Engineer: One lysine stands out at this site: a positive charge at the edge of a surface crowded with tyrosines and phenylalanines. The target is the chimpanzee dynein light chain, possibly one domain of it, and the binder is a nanobody.
Target sequence: CDRKAVIKYADMSEEMQQDSVECAAQALEKYNIEDTAAHIKKEFDKKYNPTWSCVVRRNFGSYLTHETKHFIYFYLGQVAILLFKSS
Starting binder sequence: QVQLVETGGGLVQAGGSLRLSCVASGGTDGIIPMGWFRQAPGKERDFVAGIFLPIDHTYYQDSVKGRFTISRDNAKNTVYLQMNSLKPEDTAVYYCKAGVEESDGSPDSYDVWGRGTLVTVSS
Numbers count along each chain as shown, so that lysine is the target's Lys8. What faces it?

Analyst: In the starting model, the binder's Glu101, in CDR3, forms a salt bridge with Lys8. CDR1 leans on the target's Tyr9, while CDR2 covers Phe71, Tyr73 and Leu82 and reaches Thr68. All of this is computed, not measured: the structures are predicted, and each mutation's effect is inferred from how the structure prediction model rates the interface. Whether any of these designs really binds is unknown.

Engineer: Start with that glutamate, then. It also hydrogen-bonds to the target's Tyr73 and Tyr75 and rests against both. Does Glu101Gln strengthen the binding?

Analyst: No, predicted binding gets much weaker, so the starting sequence remains the working design. The model gives no dependable placement for Gln101. Glutamine is neutral and cannot keep a salt bridge with Lys8, which may be part of the cost, but the contacts can't settle it.

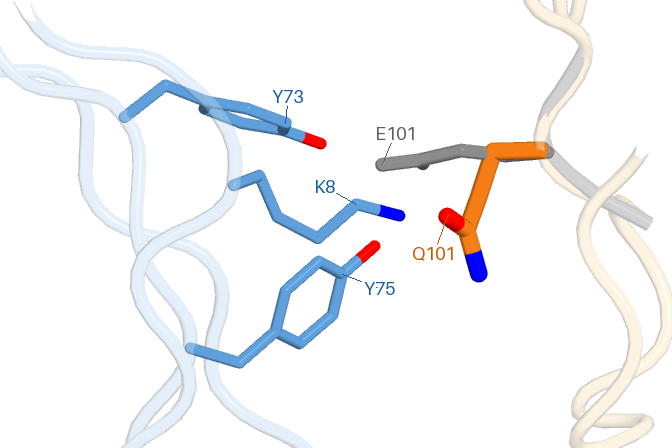
Glu101Gln laid onto the earlier design's pose, with the old side chain gray, the new one orange and the target's Lys8, Tyr73 and Tyr75 blue. Here and below, any dashes link polar atoms that lie close in one sampled model; some don't hold up in repeat predictions, and the text doesn't count them.

Engineer: Now CDR1, where the binder's Pro33 sits against the target's Tyr9. Does binding survive Pro33Trp intact?

Analyst: Yes, and it is predicted to improve; Trp33 joins the working design. It still covers Tyr9, probably with more surface, since tryptophan is larger and aromatic. Nearby, His57 gains a hydrogen bond to the backbone of Thr68 and contact with Lys69, but gives up its packing against Asp11. Ile55 moves off Thr68, and the Glu101–Lys8 salt bridge disappears.

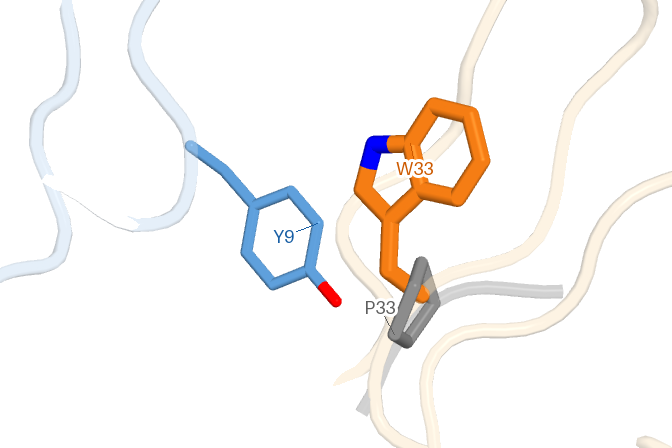
Pro33Trp beside the target's Tyr9.

Engineer: Next is a triple mutant, Ile32Val + Glu101Tyr + Ser109Asp. In the working design Ile32 touches Tyr9 and Tyr73, Glu101 hydrogen-bonds to Tyr73 and Tyr75, and Ser109, also in CDR3, hydrogen-bonds to Lys8. Does this variant bind the target more tightly than the working design?

Analyst: No; predicted binding is far weaker, and the working design stands. None of the three new side chains is placed reliably. Valine is smaller than isoleucine, and tyrosine is much bulkier than glutamate and uncharged, so either could disturb the fit. The mutant can't say which mutation does the harm.

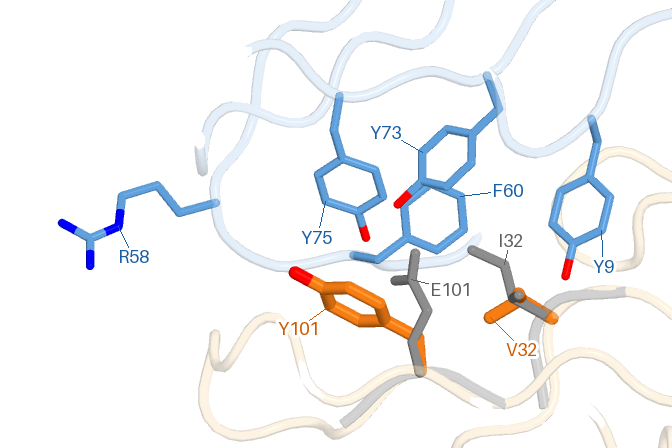
Ile32Val and Glu101Tyr laid onto the earlier design's pose, with the target's Tyr9, Arg58, Phe60, Tyr73 and Tyr75.

Engineer: Weaker or stronger: the binder with Glu101Gln again, this time alongside Trp33? Glu101 now bonds to Tyr73 and Tyr75 without its salt bridge.

Analyst: Neither; predicted binding is about the same, so the mutation isn't carried forward. Gln101 keeps both tyrosine hydrogen bonds and adds one to the backbone of Arg58, though it no longer rests against Tyr73. Pro54 also gains contact with Tyr63. With no salt bridge left to lose, a neutral polar side chain is plausibly an even exchange here.

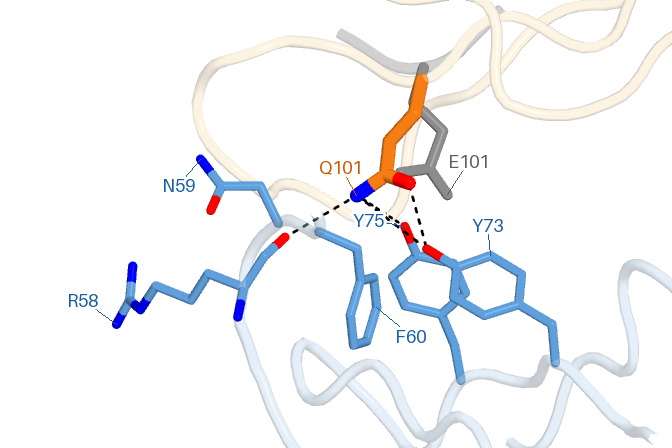
Glu101Gln with the target's Arg58, Asn59, Phe60, Tyr73 and Tyr75.

Engineer: What about reversing the tryptophan: Trp33Pro + Asp56Gly? Trp33 covers Tyr9, and Asp56, in CDR2, has no steady contact with the target. Does the pair strengthen binding?

Analyst: No, binding is predicted to get weaker, and the working design keeps both residues. Pro33 still meets Tyr9, and the Glu101–Lys8 salt bridge even returns, along with contact between Glu101 and Tyr75. His57 regains Asp11 but loses Lys69. Proline's smaller, non-aromatic surface is a likely reason, in line with the earlier swap, though the share of Asp56Gly is not isolated.

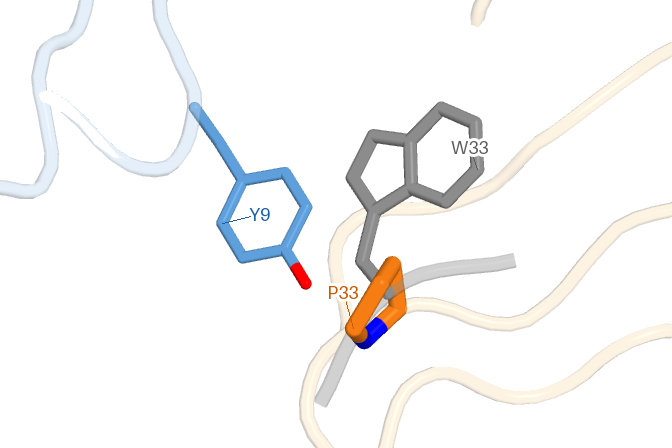
Trp33Pro beside the target's Tyr9.

Engineer: Consider Ile32Trp + Phe52Thr + His57Met. Ile32 touches Tyr9 and Tyr73. Phe52, in CDR2, covers Tyr9, Phe71, Tyr73 and Leu82. His57 hydrogen-bonds to Asp11 and Thr68 and lies against Thr68, Lys69 and Phe71. Does binding survive intact?

Analyst: No, it is predicted to weaken greatly, so nothing changes in the working design. The new side chains have no trustworthy positions. Threonine is small and polar where phenylalanine covered a largely nonpolar patch, which probably hurts, but the three mutations can't be separated.

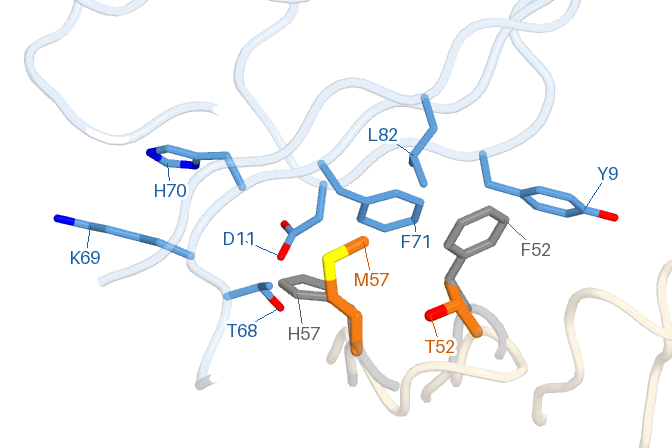
Phe52Thr and His57Met laid onto the earlier design's pose, with the target's Tyr9, Asp11, Thr68, Lys69, His70, Phe71 and Leu82.

Engineer: Back in CDR3, Glu101Phe + Pro107Val. Glu101 has its two tyrosine hydrogen bonds, and Pro107 sits against Tyr75. Is this variant a tighter binder than the working design?

Analyst: No; the prediction is much weaker binding, and both original residues stay. Neither replacement settles into a pose worth reading. Phenylalanine's side chain cannot make the hydrogen bonds glutamate made to Tyr73 and Tyr75, a likely loss, but the contribution of Pro107Val remains unknown.

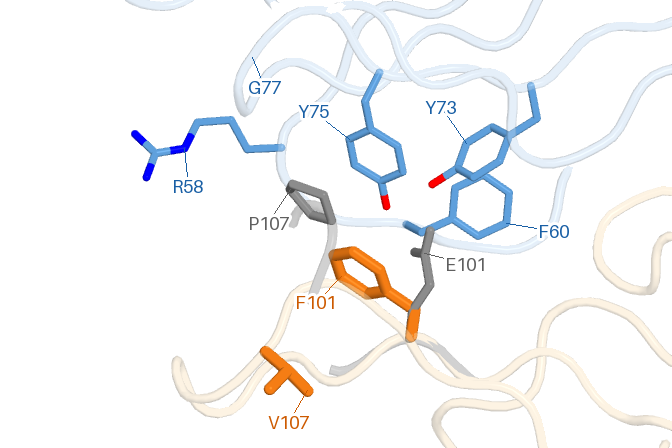
Glu101Phe and Pro107Val laid onto the earlier design's pose, with the target's Arg58, Phe60, Tyr73, Tyr75 and Gly77.

Engineer: Weaker or stronger: Glu101Gln + Ser109Asp? Glu101 bonds to Tyr73 and Tyr75, and Ser109 to Lys8.

Analyst: Stronger, by prediction, and both mutations enter the working design. Gln101 keeps only the hydrogen bond to Tyr73, while Asp109 bonds to Tyr75 and rests against it. Glutamine alone made no real difference in this background, so the gain points to Asp109 or to the pairing. A negative charge near Lys8 may help, although no direct contact between the two is seen in this model.

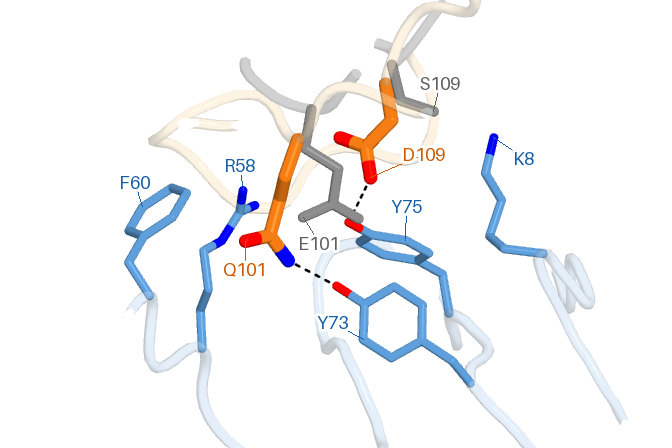
Glu101Gln and Ser109Asp with the target's Lys8, Arg58, Phe60, Tyr73 and Tyr75.

Engineer: In CDR2, take Pro54Phe + Ile55Gln, plus Ser103Gln in CDR3. Pro54 touches Tyr63 and shares a backbone-to-backbone hydrogen bond with it. Ile55 covers Tyr63, Phe71 and Phe84, and Ser103 has no steady contact. Does the triple mutant strengthen binding?

Analyst: No, predicted binding falls sharply, and the working design is unchanged. The replacements can't be located with confidence. Glutamine is polar where isoleucine met mostly aromatic surface, a probable mismatch, but the result belongs to all three mutations together.

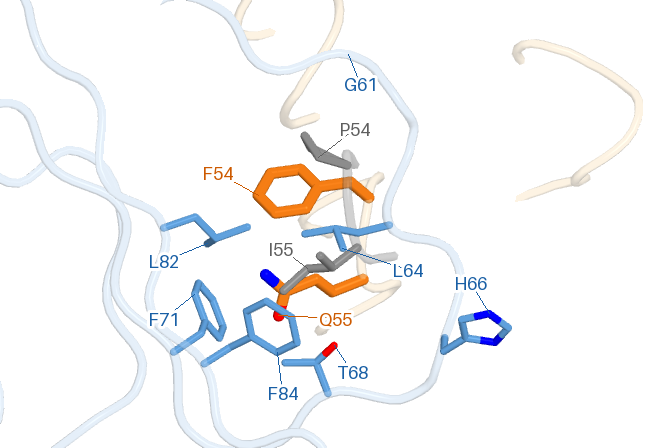
Pro54Phe and Ile55Gln with the target's Gly61, Leu64, His66, Thr68, Phe71, Leu82 and Phe84.

Engineer: Does binding survive Trp33Glu + Gly105Asp intact? Trp33 covers Tyr9, and Gly105, in CDR3, only grazes Arg58.

Analyst: No, it weakens greatly in the prediction, so Trp33 and Gly105 remain. Neither new residue has a reliable position. Glutamate lacks the aromatic surface that tryptophan offered Tyr9, which is a reasonable suspect, but Gly105Asp changed at the same time.

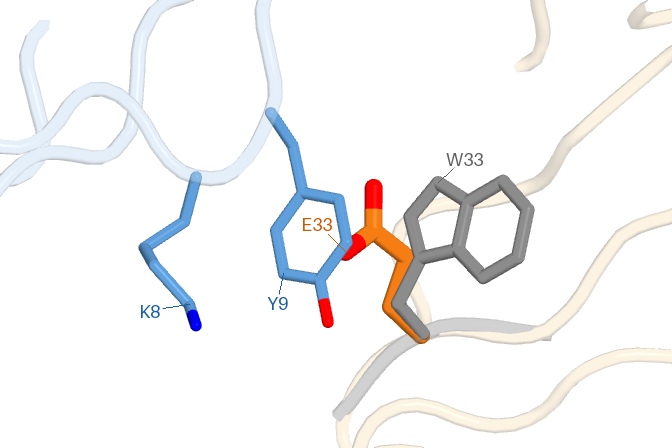
Trp33Glu laid onto the earlier design's pose, with the target's Lys8 and Tyr9.

Engineer: Then Gly30Leu + Ile55Val + Asp104Ser. Only Ile55 has steady contacts, with Tyr63, Phe71 and Phe84. Does this mutant bind more tightly than the working design?

Analyst: No; binding is predicted to be weaker, and the working design holds. Val55 reaches Tyr63, Thr68 and Phe84 but no longer Phe71. Leu30 finds nothing to touch, and Ser104 meets Arg58. Valine's smaller side chain probably covers less of the nonpolar surface, though the other two mutations may contribute.

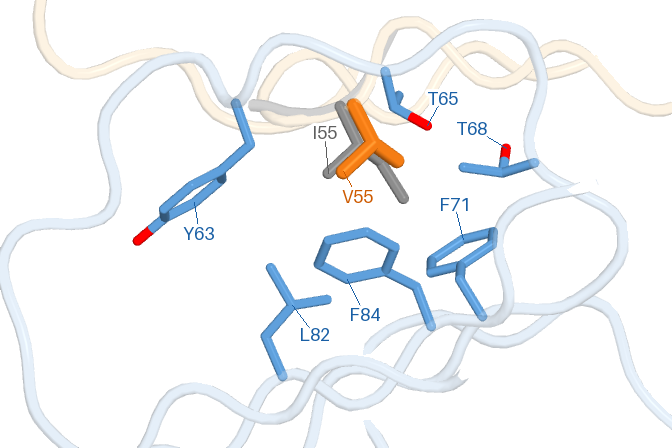
Ile55Val with the target's Tyr63, Thr65, Thr68, Phe71, Leu82 and Phe84.

Engineer: Weaker or stronger: Phe52Tyr + Ile55Leu, two conservative swaps? Phe52 covers Tyr9, Phe71, Tyr73 and Leu82; Ile55 covers Tyr63, Phe71 and Phe84.

Analyst: Weaker, and by a large predicted margin, so neither is kept. The contacts don't explain it: Tyr52 touches the same four residues, and Leu55 keeps its three and adds Thr68. Tyrosine's extra hydroxyl may sit poorly against nonpolar surface, but that is only a guess.

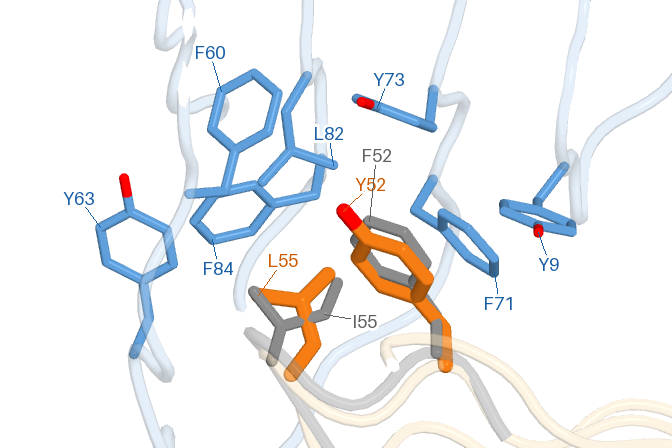
Phe52Tyr and Ile55Leu with the target's Tyr9, Phe60, Tyr63, Phe71, Tyr73, Leu82 and Phe84.

Engineer: Would Trp33Glu + His57Phe + Gly105Asp strengthen binding? Trp33 covers Tyr9, His57 hydrogen-bonds to Asp11 and Thr68, and Gly105 grazes Arg58.

Analyst: No, predicted binding gets much weaker, and the working design stays put. Again the model offers no firm placement. Phenylalanine cannot replace histidine's side-chain hydrogen bonds, but the other two mutations already did severe damage without it, so this mutant says little about position 57 by itself.

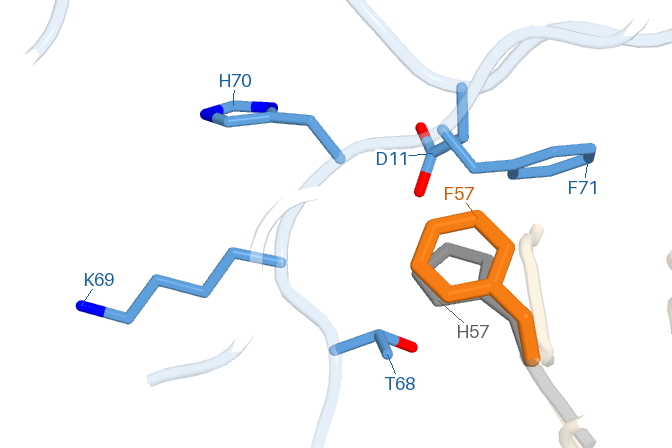
His57Phe laid onto the earlier design's pose, with the target's Asp11, Thr68, Lys69, His70 and Phe71.

Engineer: Does binding survive Asp29Trp + Trp33Ile + Tyr59Lys intact? Asp29 has no steady contact, Trp33 covers Tyr9, and Tyr59, in CDR2, lies against Asp11 and Phe71.

Analyst: No, a large loss is predicted, and none of the three is adopted. Ile33 still meets Tyr9, but Lys59 has only slight contact with Ala10 and Asp11 and has left Phe71. Trp29 touches nothing steadily. Asp109 loses Tyr75, while Gln101 and the backbone of Ser106 gain hydrogen bonds to it, and Pro54 reaches Phe60. Losing aromatic surface at 33 and 59 is a likely cause, not a proven one.

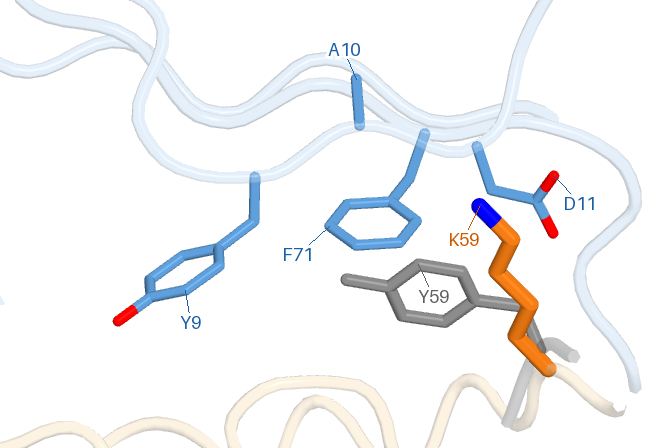
Tyr59Lys with the target's Tyr9, Ala10, Asp11 and Phe71.

Engineer: Next, Phe52Val + Ser103Asp. Phe52 covers Tyr9, Phe71, Tyr73 and Leu82, and Ser103 has no steady contact. Does it outdo the working design?

Analyst: No; predicted binding is weaker, and Phe52 stays. Val52 holds on to Phe71 alone, and Ile55 loses Phe71. Asp103 gains a hydrogen bond to Asn59, and Asp109 reaches Tyr73. The new polar contacts apparently don't make up for valine's smaller size, though the two mutations weren't tested apart.

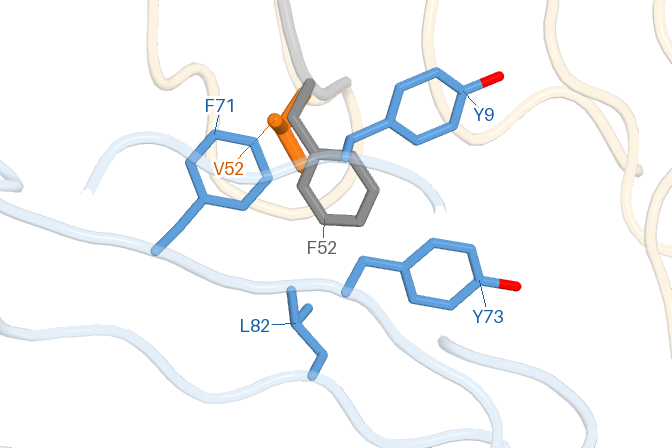
Phe52Val with the target's Tyr9, Phe71, Tyr73 and Leu82.

Engineer: Weaker or stronger: Phe52Met + Gly99Ser + Gly105Asp? Phe52 has its four contacts, while Gly99 just brushes Tyr9 and Gly105 grazes Arg58.

Analyst: Stronger, in the prediction, and all three are carried forward. Met52 keeps Phe71, Tyr73 and Leu82 but leaves Tyr9, as does Ile32. Ser99 now hydrogen-bonds to Tyr9, and so does Lys97. The backbone of Pro107 bonds to Tyr75, Pro54 reaches Phe60, Gln101 loses its bond to Tyr73, and Asp105 touches nothing steadily. Methionine is long and nonpolar, and serine adds polarity beside Tyr9; both may help, but the credit is shared.

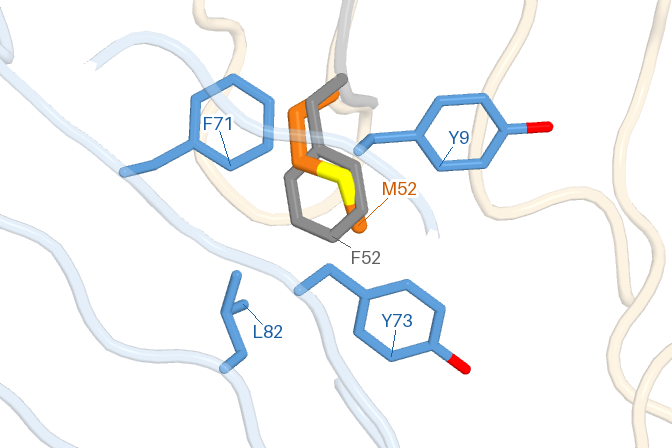
Phe52Met with the target's Tyr9, Phe71, Tyr73 and Leu82.

Engineer: Which design comes out best overall?

Analyst: That last mutant, predicted to bind far better than the starting design, with moderate confidence in its modelled interface.
Best design sequence: QVQLVETGGGLVQAGGSLRLSCVASGGTDGIIWMGWFRQAPGKERDFVAGIMLPIDHTYYQDSVKGRFTISRDNAKNTVYLQMNSLKPEDTAVYYCKASVQESDDSPDDYDVWGRGTLVTVSS

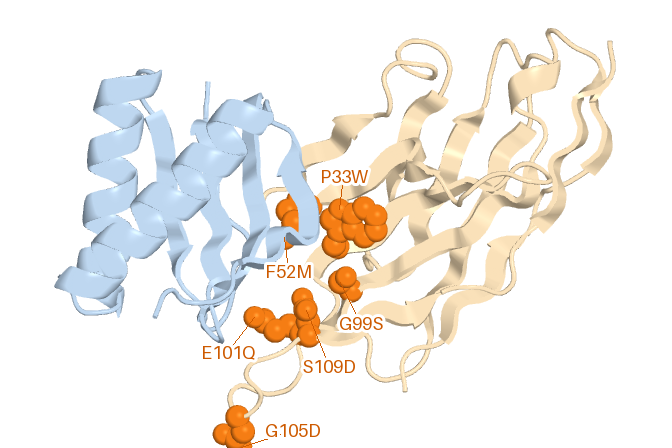
The whole final complex, target pale blue and binder pale orange, with side chains that differ from the start as orange spheres.

Engineer: So what does this target want from a binder?

Analyst: The predictions favor a large aromatic at 33, where tryptophan covers Tyr9; proline, the clearest comparison, does worse. At 52 they favor a sizeable nonpolar side chain, phenylalanine or methionine, over Phe71, Tyr73 and Leu82. Threonine, valine and tyrosine there all appear in losing mutants, always with company. Isoleucine at 55, histidine at 57 and tyrosine at 59 look worth keeping, since every mutant that changes them loses, though none isolates them.

Around Lys8, negative charge looks useful: in the final model Asp109 and Asp111 both form salt bridges with it. Position 101 depends on its surroundings, as glutamine is costly in the starting design but harmless once Trp33 is present. Near Tyr9, Ser99 offers a small polar contact.

What to avoid, with the doubt that combined mutations leave, is shrinking or adding polarity to the CDR2 side chains that cover the nonpolar patch, and giving up the aromatic at 33.